# Antibody Fv design against a predicted transcriptional regulator

The target was a predicted transcriptional regulator from the Terrabacteria group.

Target sequence: MQTSPTTQVKLGLRIKDLREERGLSQYACAPLLKVSRTYLADLECGRRNVSLARLASIAEGFGITLEELFKGL

Starting Fv: VH: QVQLQQSGPRLVRPSQTLSLTCAISGDSVSNEEMFGSWIRQSPSRGLEWLGRTGYKDDWINDYAVSVKSRITVNPDTSRNQFTLQLNSVTPEDTALYYCARELDPYHSSYIDYWGQGTLVTVSS VL: QSALTQPASVSGSPGQSITISCTGTSSDIGYSNYVSWYQQHPDKAPKVLLYDVSNRPSGVSSRFSGSKSGNTASLTISGLQAEDQADYHCSSLTSSNEWVFGGGTKLTVL

Computed backbone of the complex, before any changes:
């Protein structure tokens, strides 16, 4: 039985990749994105529904656009 | 100034549902920097975290793997409360149950205020 | 079962310093700095002493200090006083966002 990764899972993997490219732990990264580490861990695993405002904050924290954040999704 | 007040029955029969309520004063159950958490304590297992509810973009629930199939933690924003439901209880669920405020801001995570505790006995 | 190991008991005389260890794994103590210590007197709810390894909430004496190295966290109590006689619990937020606790340490002030 095969299902495709959800948009939430794909976004979580993208955020993880962006964080790891910068050599940041979740602990160090979470304040940059203005989320708790607990939220960031769940977000990277695709377990959270993310508001537009929070997506904008995440993109800003990485220094990228929303378009770049959603690249490959 | 933050206080957590617990209520609920102290005796539950096996196979029934354990239900407890925690009322918060001095903070809001919908405060995005907090979770409402449940922890229990027994002589054989010590302190065990059971689960949490909190608001971060939407309502979030996390549950300990050991009870995930039987537990529900729900907020009640109109009463500023959160509840524990633990289904299909056995005598191994006999414990002192605490609700607690778990703080989860950008830079920290910890439990700071605990309710008074409710000893729940599961017995025929 | 708890992943965190504490000594069952420790003791000290008034004025001495003692240290309580809390050993876990790379999935908890070794994963992040979200490590807390709680004091619990008989028939009372736990009270937070330290969070984020070493931070003291307002109102907690500077006699309580904390540290961490690898998979082991430590609570140090200096200048022991009779009121320090209590149970002490460590906890850690795991990589799965669950809290795990140590089995607790009973401190006796002689």
């Amino acid at each position: 039985m095969q299902t495709s990764p959800t948009t939430q899972v794909k976004l979580g993997l993208r955020i993880k990749d962006l964080r790891e490219e910068r050599g940041l732990s979740q602990y160090a990264c979470a304040p940059l994105l203005k989320v708790s580490r607990t939220y960031l861990a769940d977000l990277e695993c695709g377990r959270r529904n993310v508001s537009l405002a929070r997506l904008a904050s995440i993109a800003e924290g990485f220094g990228i656009t929303l378009e770049e954040l959603f690249k490959g999704l | 100034q933050v206080q957590l007040q617990q209520s609920g029955p102290r005796l539950v029969r096996p196979s029934q549902t354990l239900s407890l309520t925690c009322a918060i004063s001095g903070d809001s159950v919908s405060n995005e920097e907090m979770f409402g958490s449940w922890i229990r304590q027994s002589p054989s297992r010590g302190l065990e975290w059971l689960g949490r509810t909190g608001y971060k973009d939407d309502w979030i629930n996390d549950y300990a793997v050991s009870v995930k199939s039987r537990i529900t933690v729900n907020p009640d924003t109109s009463r500023n409360q959160f509840t524990l439901q633990l289904n299909s209880v056995t005598p191994e669920d006999t414990a002192l149950y605490y609700c607690a405020r778990e703080l989860d801001p950008y830079h920290s995570s910890y439990i700071d205020y605990w309710g008074q505790g409710t000893l729940v006995t599961v017995s025929s | 079962q708890s992943a965190l190991t504490q000594p069952a008991s420790v003791s000290g005389s008034p004025g001495q310093s003692i240290t309580i260890s809390c050993t876990g794994t790379s999935s908890d103590i070794g994963y992040s700095n979200y490590v807390s210590w709680y004091q619990q007197h008989p028939d009372k709810a736990p009270k937070v002493l330290l969070y984020d390894v070493s931070n003291r909430p307002s109102g907690v004496s500077s006699r309580f200090s904390g540290s961490k190295s690898g998979n082991t966290a430590s609570l140090t109590i200096s200048g022991l006083q009779a009121e320090d006689q209590a149970d002490y619990h460590c906890s850690s937020l795991t990589s799965s966002n669950e809290w795990v606790f140590g089995g607790g340490t009973k401190l006796t002030v002689l």

Every structure and binding outcome here came from computation, not from experiment.

## Around target Thr38 and Tyr27

The first mutant changed HC phenylalanine 35 to tyrosine and was expected to be a far stronger binder than the start (HC and LC are the antibody's heavy and light chains, each numbered sequentially). Phenylalanine had rested against target Thr38, whereas tyrosine hydrogen-bonded to target Thr38 and Arg48. The HC Lys56 backbone also gained a hydrogen bond to that arginine. The added hydroxyl probably suited these polar neighbours better than a bare ring. This mutant became the reference, the running best on which further changes were made and judged.

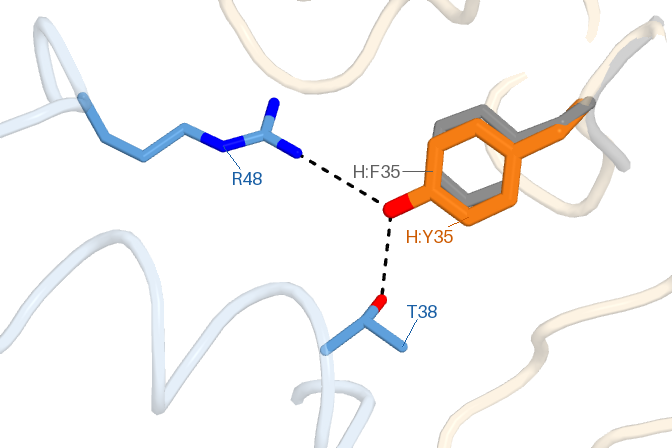
HC phenylalanine 35 to tyrosine beside target Thr38 and Arg48, with the old side chain gray, the new one orange and target residues blue. In every panel, a dashed line is a polar contact in that particular model; the text follows the consensus of the predictions, so the two can differ.

Changing LC asparagine 33 to valine was predicted to impair binding. Either residue lay against target Tyr27, but nearby LC Tyr31 and Tyr34 lost their packing with target Arg37, and HC Tyr35 lost its bond to target Arg48. The branched, nonpolar valine may have shifted the first LC loop.

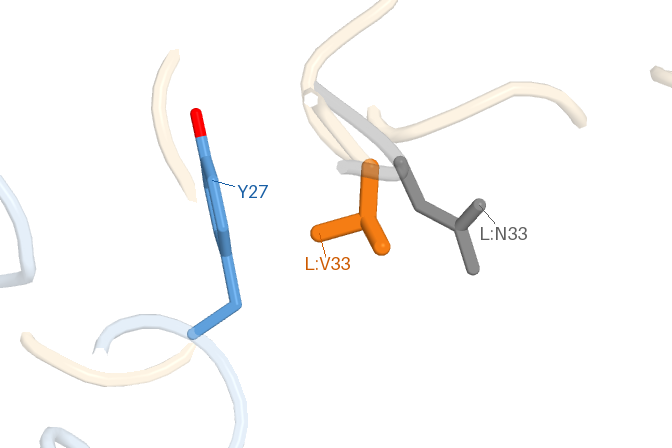
LC asparagine 33 to valine, with target Tyr27.

## The HC loops facing target Ser36 to Arg54

With HC aspartate 57 changed to glutamine, the mutant came out far behind in the prediction. In the second HC loop, aspartate had formed a salt bridge with target Arg54 and hydrogen bonds with target Tyr39 and Ser51, including the serine's backbone. The mutant could not be placed reliably on the target, so its contacts were unknown. A longer, neutral side chain plausibly could not sustain that network.

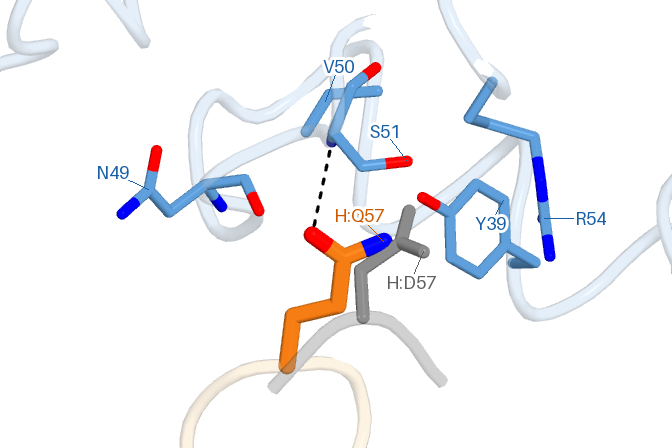
HC aspartate 57 to glutamine, with target Tyr39, Ser51 and Arg54.

The next mutant combined HC tyrosine 35 to phenylalanine with LC leucine 93 to valine and was expected to be a much weaker binder. It gave no trustworthy binding arrangement. The changes removed the hydroxyl that had bonded to target Thr38 and Arg48 and shortened a side chain that had leaned on target Arg37. Undoing the earlier gain probably contributed, but the valine was never tested alone and its share remained unknown.

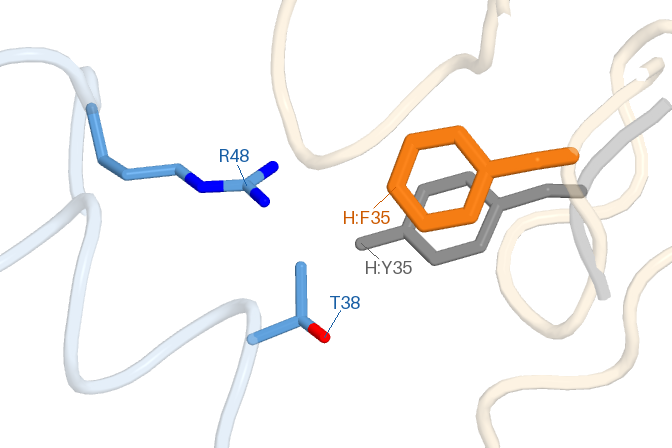
HC tyrosine 35 to phenylalanine, with target Thr38 and Arg48.

HC tyrosine 35 to glutamate was expected to hurt. Glutamate only grazed target Thr38 and reproduced none of tyrosine's hydrogen bonds, while HC Asp57 stopped packing against target Tyr39. New contacts from HC Ile60 and the HC Asn61 backbone to target Arg47 did not compensate. Polarity alone seemed insufficient, perhaps because the rigid ring held the hydroxyl within reach of the target.

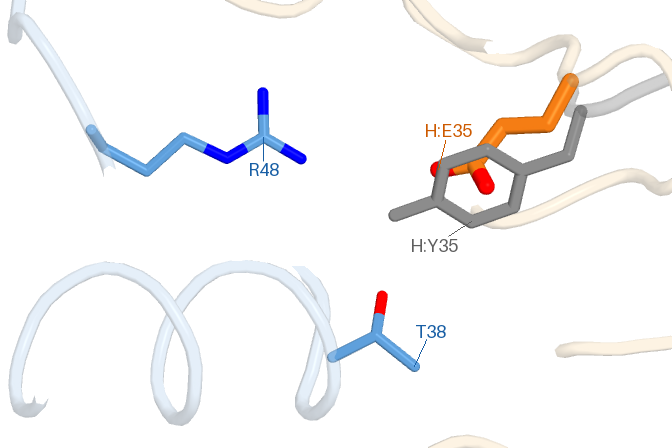
HC tyrosine 35 to glutamate, with target Thr38 and Arg48.

In the third HC loop, proline 105 to threonine was predicted to improve binding. Both residues made only marginal contact with target Ser36, so the local contacts did not explain the gain. Elsewhere, the HC Asn61 backbone gained a hydrogen bond to target Arg47, and HC Asp57 lost its packing with target Tyr39. Threonine, small and polar, may have let the loop settle differently. This mutant became the reference, carrying HC Tyr35 and Thr105.

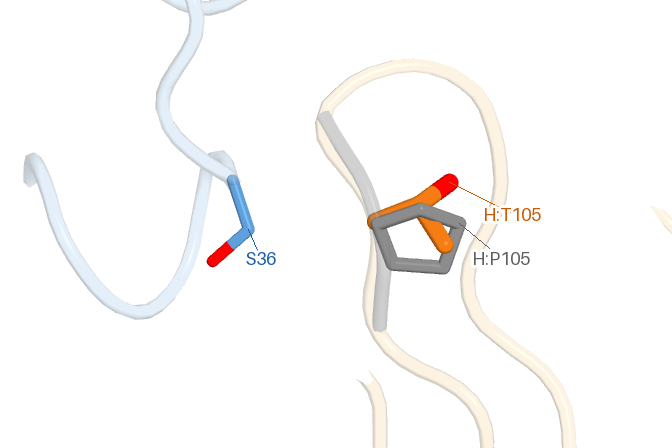
HC proline 105 to threonine, with target Ser36.

Changing HC aspartate 57 to isoleucine was predicted to be very harmful. Isoleucine still sat against target Ser51 and Arg54, but a hydrocarbon could supply neither the hydrogen bonds to target Tyr39 and Ser51 nor the salt bridge to the arginine. Neighbouring HC Asp58 also lost its salt bridge with target Arg48. Filling the space was apparently no substitute for the carboxylate.

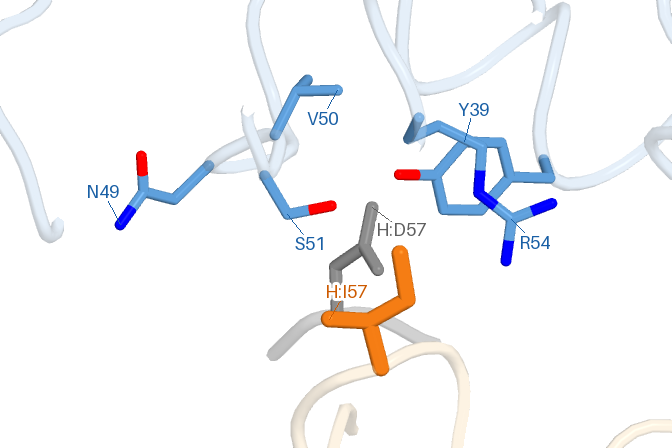
HC aspartate 57 to isoleucine, with target Tyr39, Ser51 and Arg54.

The mutant with HC aspartate 58 changed to glutamate came out behind in the prediction. Glutamate kept the salt bridge with target Arg48 and the hydrogen bond to the target Asn49 backbone, and added packing against the arginine. However, HC Tyr35 lost its packing with target Thr38, and hydrogen bonds from HC Asn61 to target Arg47 and from LC Asn97 to target Asp42 disappeared. Accommodating the extra methylene may have displaced other parts of the interface.

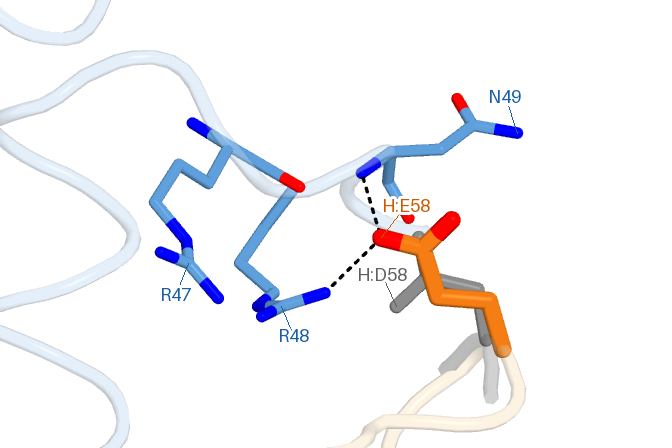
HC aspartate 58 to glutamate, with target Arg47, Arg48 and Asn49.

HC aspartate 58 to serine was predicted to be harmless, finishing about level with the reference. Serine gave up the salt bridge and backbone hydrogen bond and merely brushed target Arg48 and Asn49, while HC Asp57 traded packing with target Arg54 for target Tyr39. The charge at HC position 58 thus seemed dispensable, and a shorter residue easier to accommodate than a longer one. The reference kept aspartate.

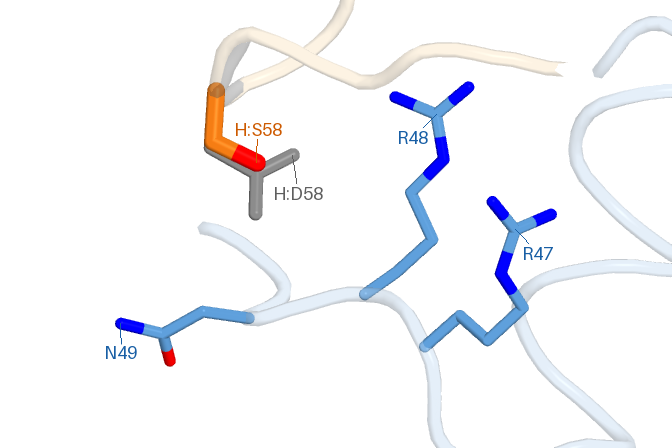
HC aspartate 58 to serine, with target Arg47, Arg48 and Asn49.

Together, HC aspartate 104 to threonine and HC threonine 105 to leucine were expected to hurt greatly. Aspartate had hydrogen-bonded to target Ser36 and Thr38, whose hydroxyls are natural partners for a carboxylate, whereas HC Thr105 had scarcely reached the serine. No dependable complex emerged for the mutant. Losing the aspartate's bonds was a plausible cause, but this mutant alone could not separate the changes.

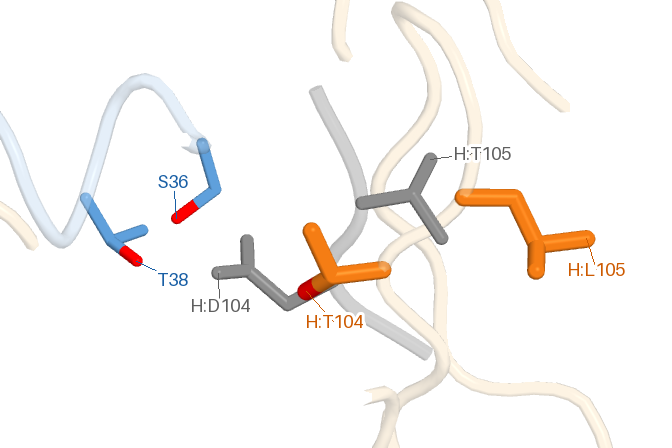
HC aspartate 104 to threonine and threonine 105 to leucine, overlaid on the reference pose with target Ser36 and Thr38.

## Around target Arg54 and Tyr39

Changing HC glutamate 32 to valine was expected to give a weaker binder. Glutamate, in the first HC loop, had formed a salt bridge with target Arg54, and the short, uncharged valine made no lasting contact with the target. This suggested that the arginine benefited from another acidic partner besides HC Asp57.

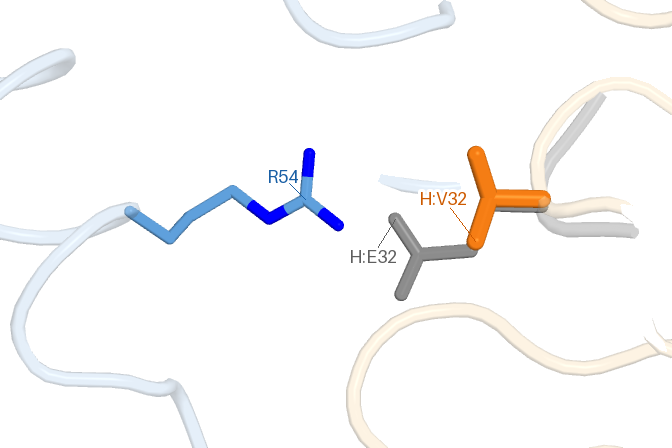
HC glutamate 32 to valine, with target Arg54.

HC lysine 56 to tyrosine was predicted to impair binding. Tyrosine preserved lysine's packing against target Tyr39 and its backbone hydrogen bond to target Arg48, and also reached target Arg54. Meanwhile, HC Tyr35 stopped packing against target Thr38. The bulky ring may have gained its new contact at the cost of a better fit nearby.

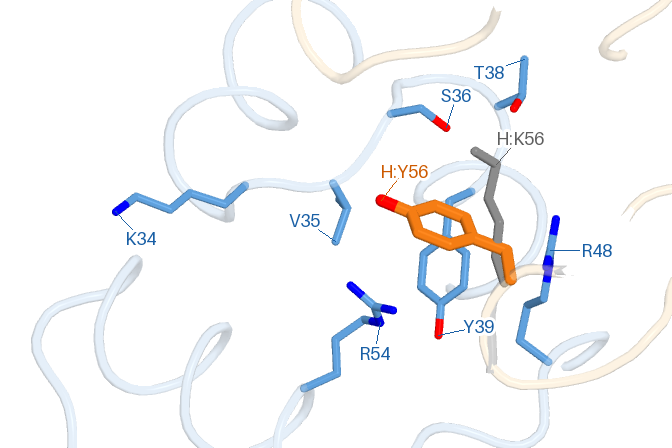
HC lysine 56 to tyrosine, with target Thr38, Tyr39, Arg48 and Arg54.

A change of HC aspartate 57 to lysine left the mutant far behind in the prediction. Its position on the target was too uncertain to assign contacts. Lysine would bring a long, positive side chain to where aspartate had paired with target Arg54 and bonded to target Tyr39 and Ser51, making repulsion and crowding likely. With glutamine and isoleucine, this pointed to a need for a short, acidic residue.

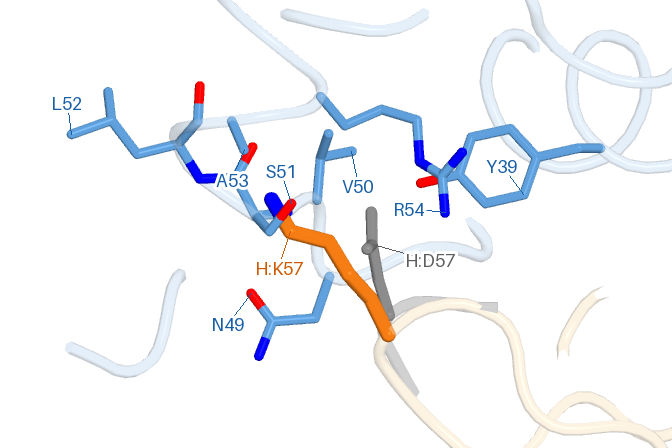
HC aspartate 57 to lysine, overlaid on the reference pose with target Tyr39, Ser51 and Arg54.

## Around target Ser36 and Thr38

On its own, HC threonine 105 to leucine was predicted to be harmful. Leucine, like threonine, hardly met target Ser36, and the losses appeared on the other chain. LC Tyr31 and Asn97 lost hydrogen bonds to target Gln26 and Asp42, respectively, and LC Asn33 came away from target Tyr27. The larger residue may have altered how the LC sat. The setback was smaller than when HC Asp104 had also been replaced, suggesting that the aspartate mattered too.

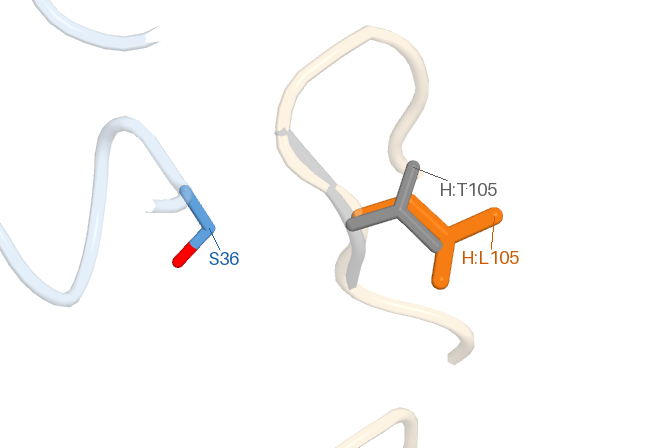
HC threonine 105 to leucine, with target Ser36.

HC tyrosine 35 to glutamate, now made in the reference containing HC Thr105, was again expected to hurt. Here tyrosine had both hydrogen-bonded to and rested against target Thr38, whereas glutamate found no consistent partner. The HC Asp58 backbone gained a hydrogen bond to target Arg48, but LC Asn97 lost its bond to target Asp42. In neither background did the flexible acid appear able to stand in for the phenol.

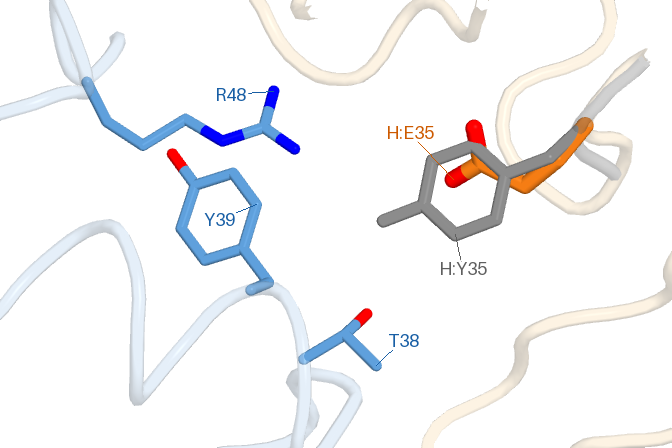
HC tyrosine 35 to glutamate, with target Thr38, Tyr39 and Arg48.

With HC lysine 56 changed to phenylalanine, the mutant was expected to be a weaker binder. Like tyrosine, phenylalanine retained the contacts with target Tyr39 and Arg48 and added packing against target Arg54, and HC Tyr35 again lost its packing with target Thr38. A new hydrogen bond from the HC Asp58 backbone to target Arg48 did not offset this. The shared pattern implicated ring bulk or the missing positive charge, rather than the hydroxyl of the earlier tyrosine.

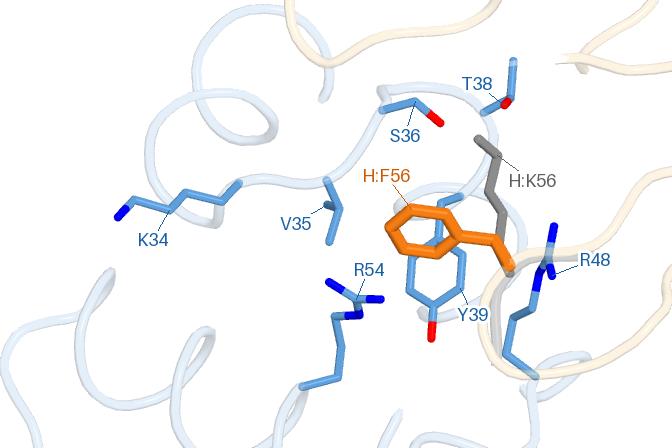
HC lysine 56 to phenylalanine, with target Thr38, Tyr39, Arg48 and Arg54.

## The patches at target Arg47 and Pro31

A mutant pairing HC isoleucine 60 to tyrosine with LC serine 95 to valine came out ahead in the prediction. Isoleucine had lain against target Arg48, while tyrosine spread across target Asp42, Arg47 and Arg48 and hydrogen-bonded to target Arg47. That arginine lost its bond to the HC Asn61 backbone and its salt bridge with HC Asp62. At LC position 95, serine and valine alike only skimmed target Arg37. The broader tyrosine contact offered a possible explanation, but neither change was tested alone, so the gain belonged to the pair. Both entered the reference.

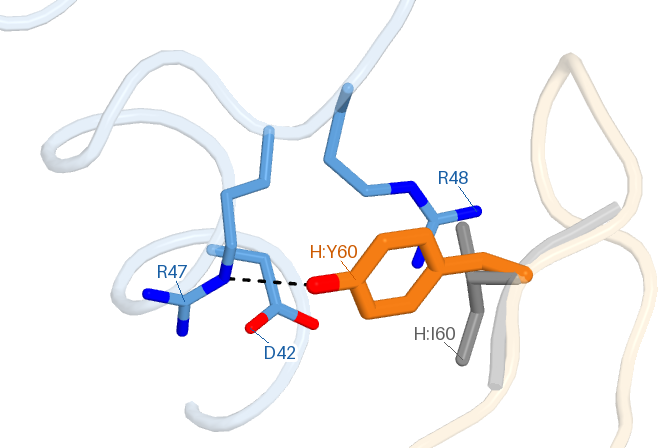
HC isoleucine 60 to tyrosine, with target Asp42, Arg47 and Arg48.

HC tyrosine 106 to tryptophan was expected to neither help nor hurt appreciably. Both rings lay against target Pro31, Lys34 and Val35. This largely aliphatic patch seemed to accept either aromatic side chain, with the larger one finding no additional partner. The reference kept tyrosine.

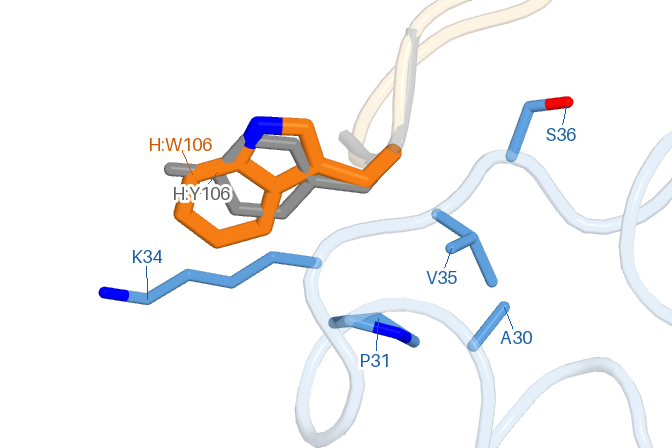
HC tyrosine 106 to tryptophan, with target Pro31, Lys34 and Val35.

## The whole interface

The best design carried HC phenylalanine 35 to tyrosine, HC isoleucine 60 to tyrosine, HC proline 105 to threonine and LC serine 95 to valine. It was expected to be a far stronger binder than the start, and its interface was predicted with confidence.

Final Fv: VH: QVQLQQSGPRLVRPSQTLSLTCAISGDSVSNEEMYGSWIRQSPSRGLEWLGRTGYKDDWYNDYAVSVKSRITVNPDTSRNQFTLQLNSVTPEDTALYYCARELDTYHSSYIDYWGQGTLVTVSS VL: QSALTQPASVSGSPGQSITISCTGTSSDIGYSNYVSWYQQHPDKAPKVLLYDVSNRPSGVSSRFSGSKSGNTASLTISGLQAEDQADYHCSSLTVSNEWVFGGGTKLTVL

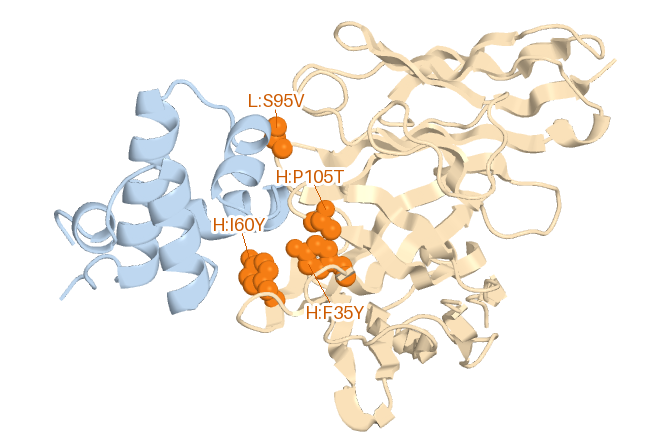
The final complex, with the target pale blue, the antibody pale orange and side chains that differ from the start as orange spheres.

The predictions favored a polar core built on the HC. Its clearest needs were aspartate at HC 57, facing target Tyr39, Ser51 and Arg54, and tyrosine at HC 35, bonding to target Thr38. They also favored an acid at HC 32 for target Arg54, lysine at HC 56, threonine at HC 105 and, on less direct evidence, aspartate at HC 104 for target Ser36 and Thr38. HC Tyr60 and LC Val95 were favored as a pair.

On the LC, Tyr31, Asn33 and Tyr34 covered target Gln26, Tyr27 and Arg37, while LC Asn97 bonded to target Arg37, Thr38 and Asp42, although of these only LC Asn33 was varied. There was room for aspartate or serine at HC 58, and tyrosine or tryptophan at HC 106.

The predictions disfavored neutral or positive residues at HC 57, phenylalanine or glutamate at HC 35, aromatic rings at HC 56, glutamate at HC 58, leucine at HC 105, and valine at HC 32 or LC 33. Larger side chains repeatedly added a local contact while contacts elsewhere were lost, so extra packing alone was a poor guide to predicted binding.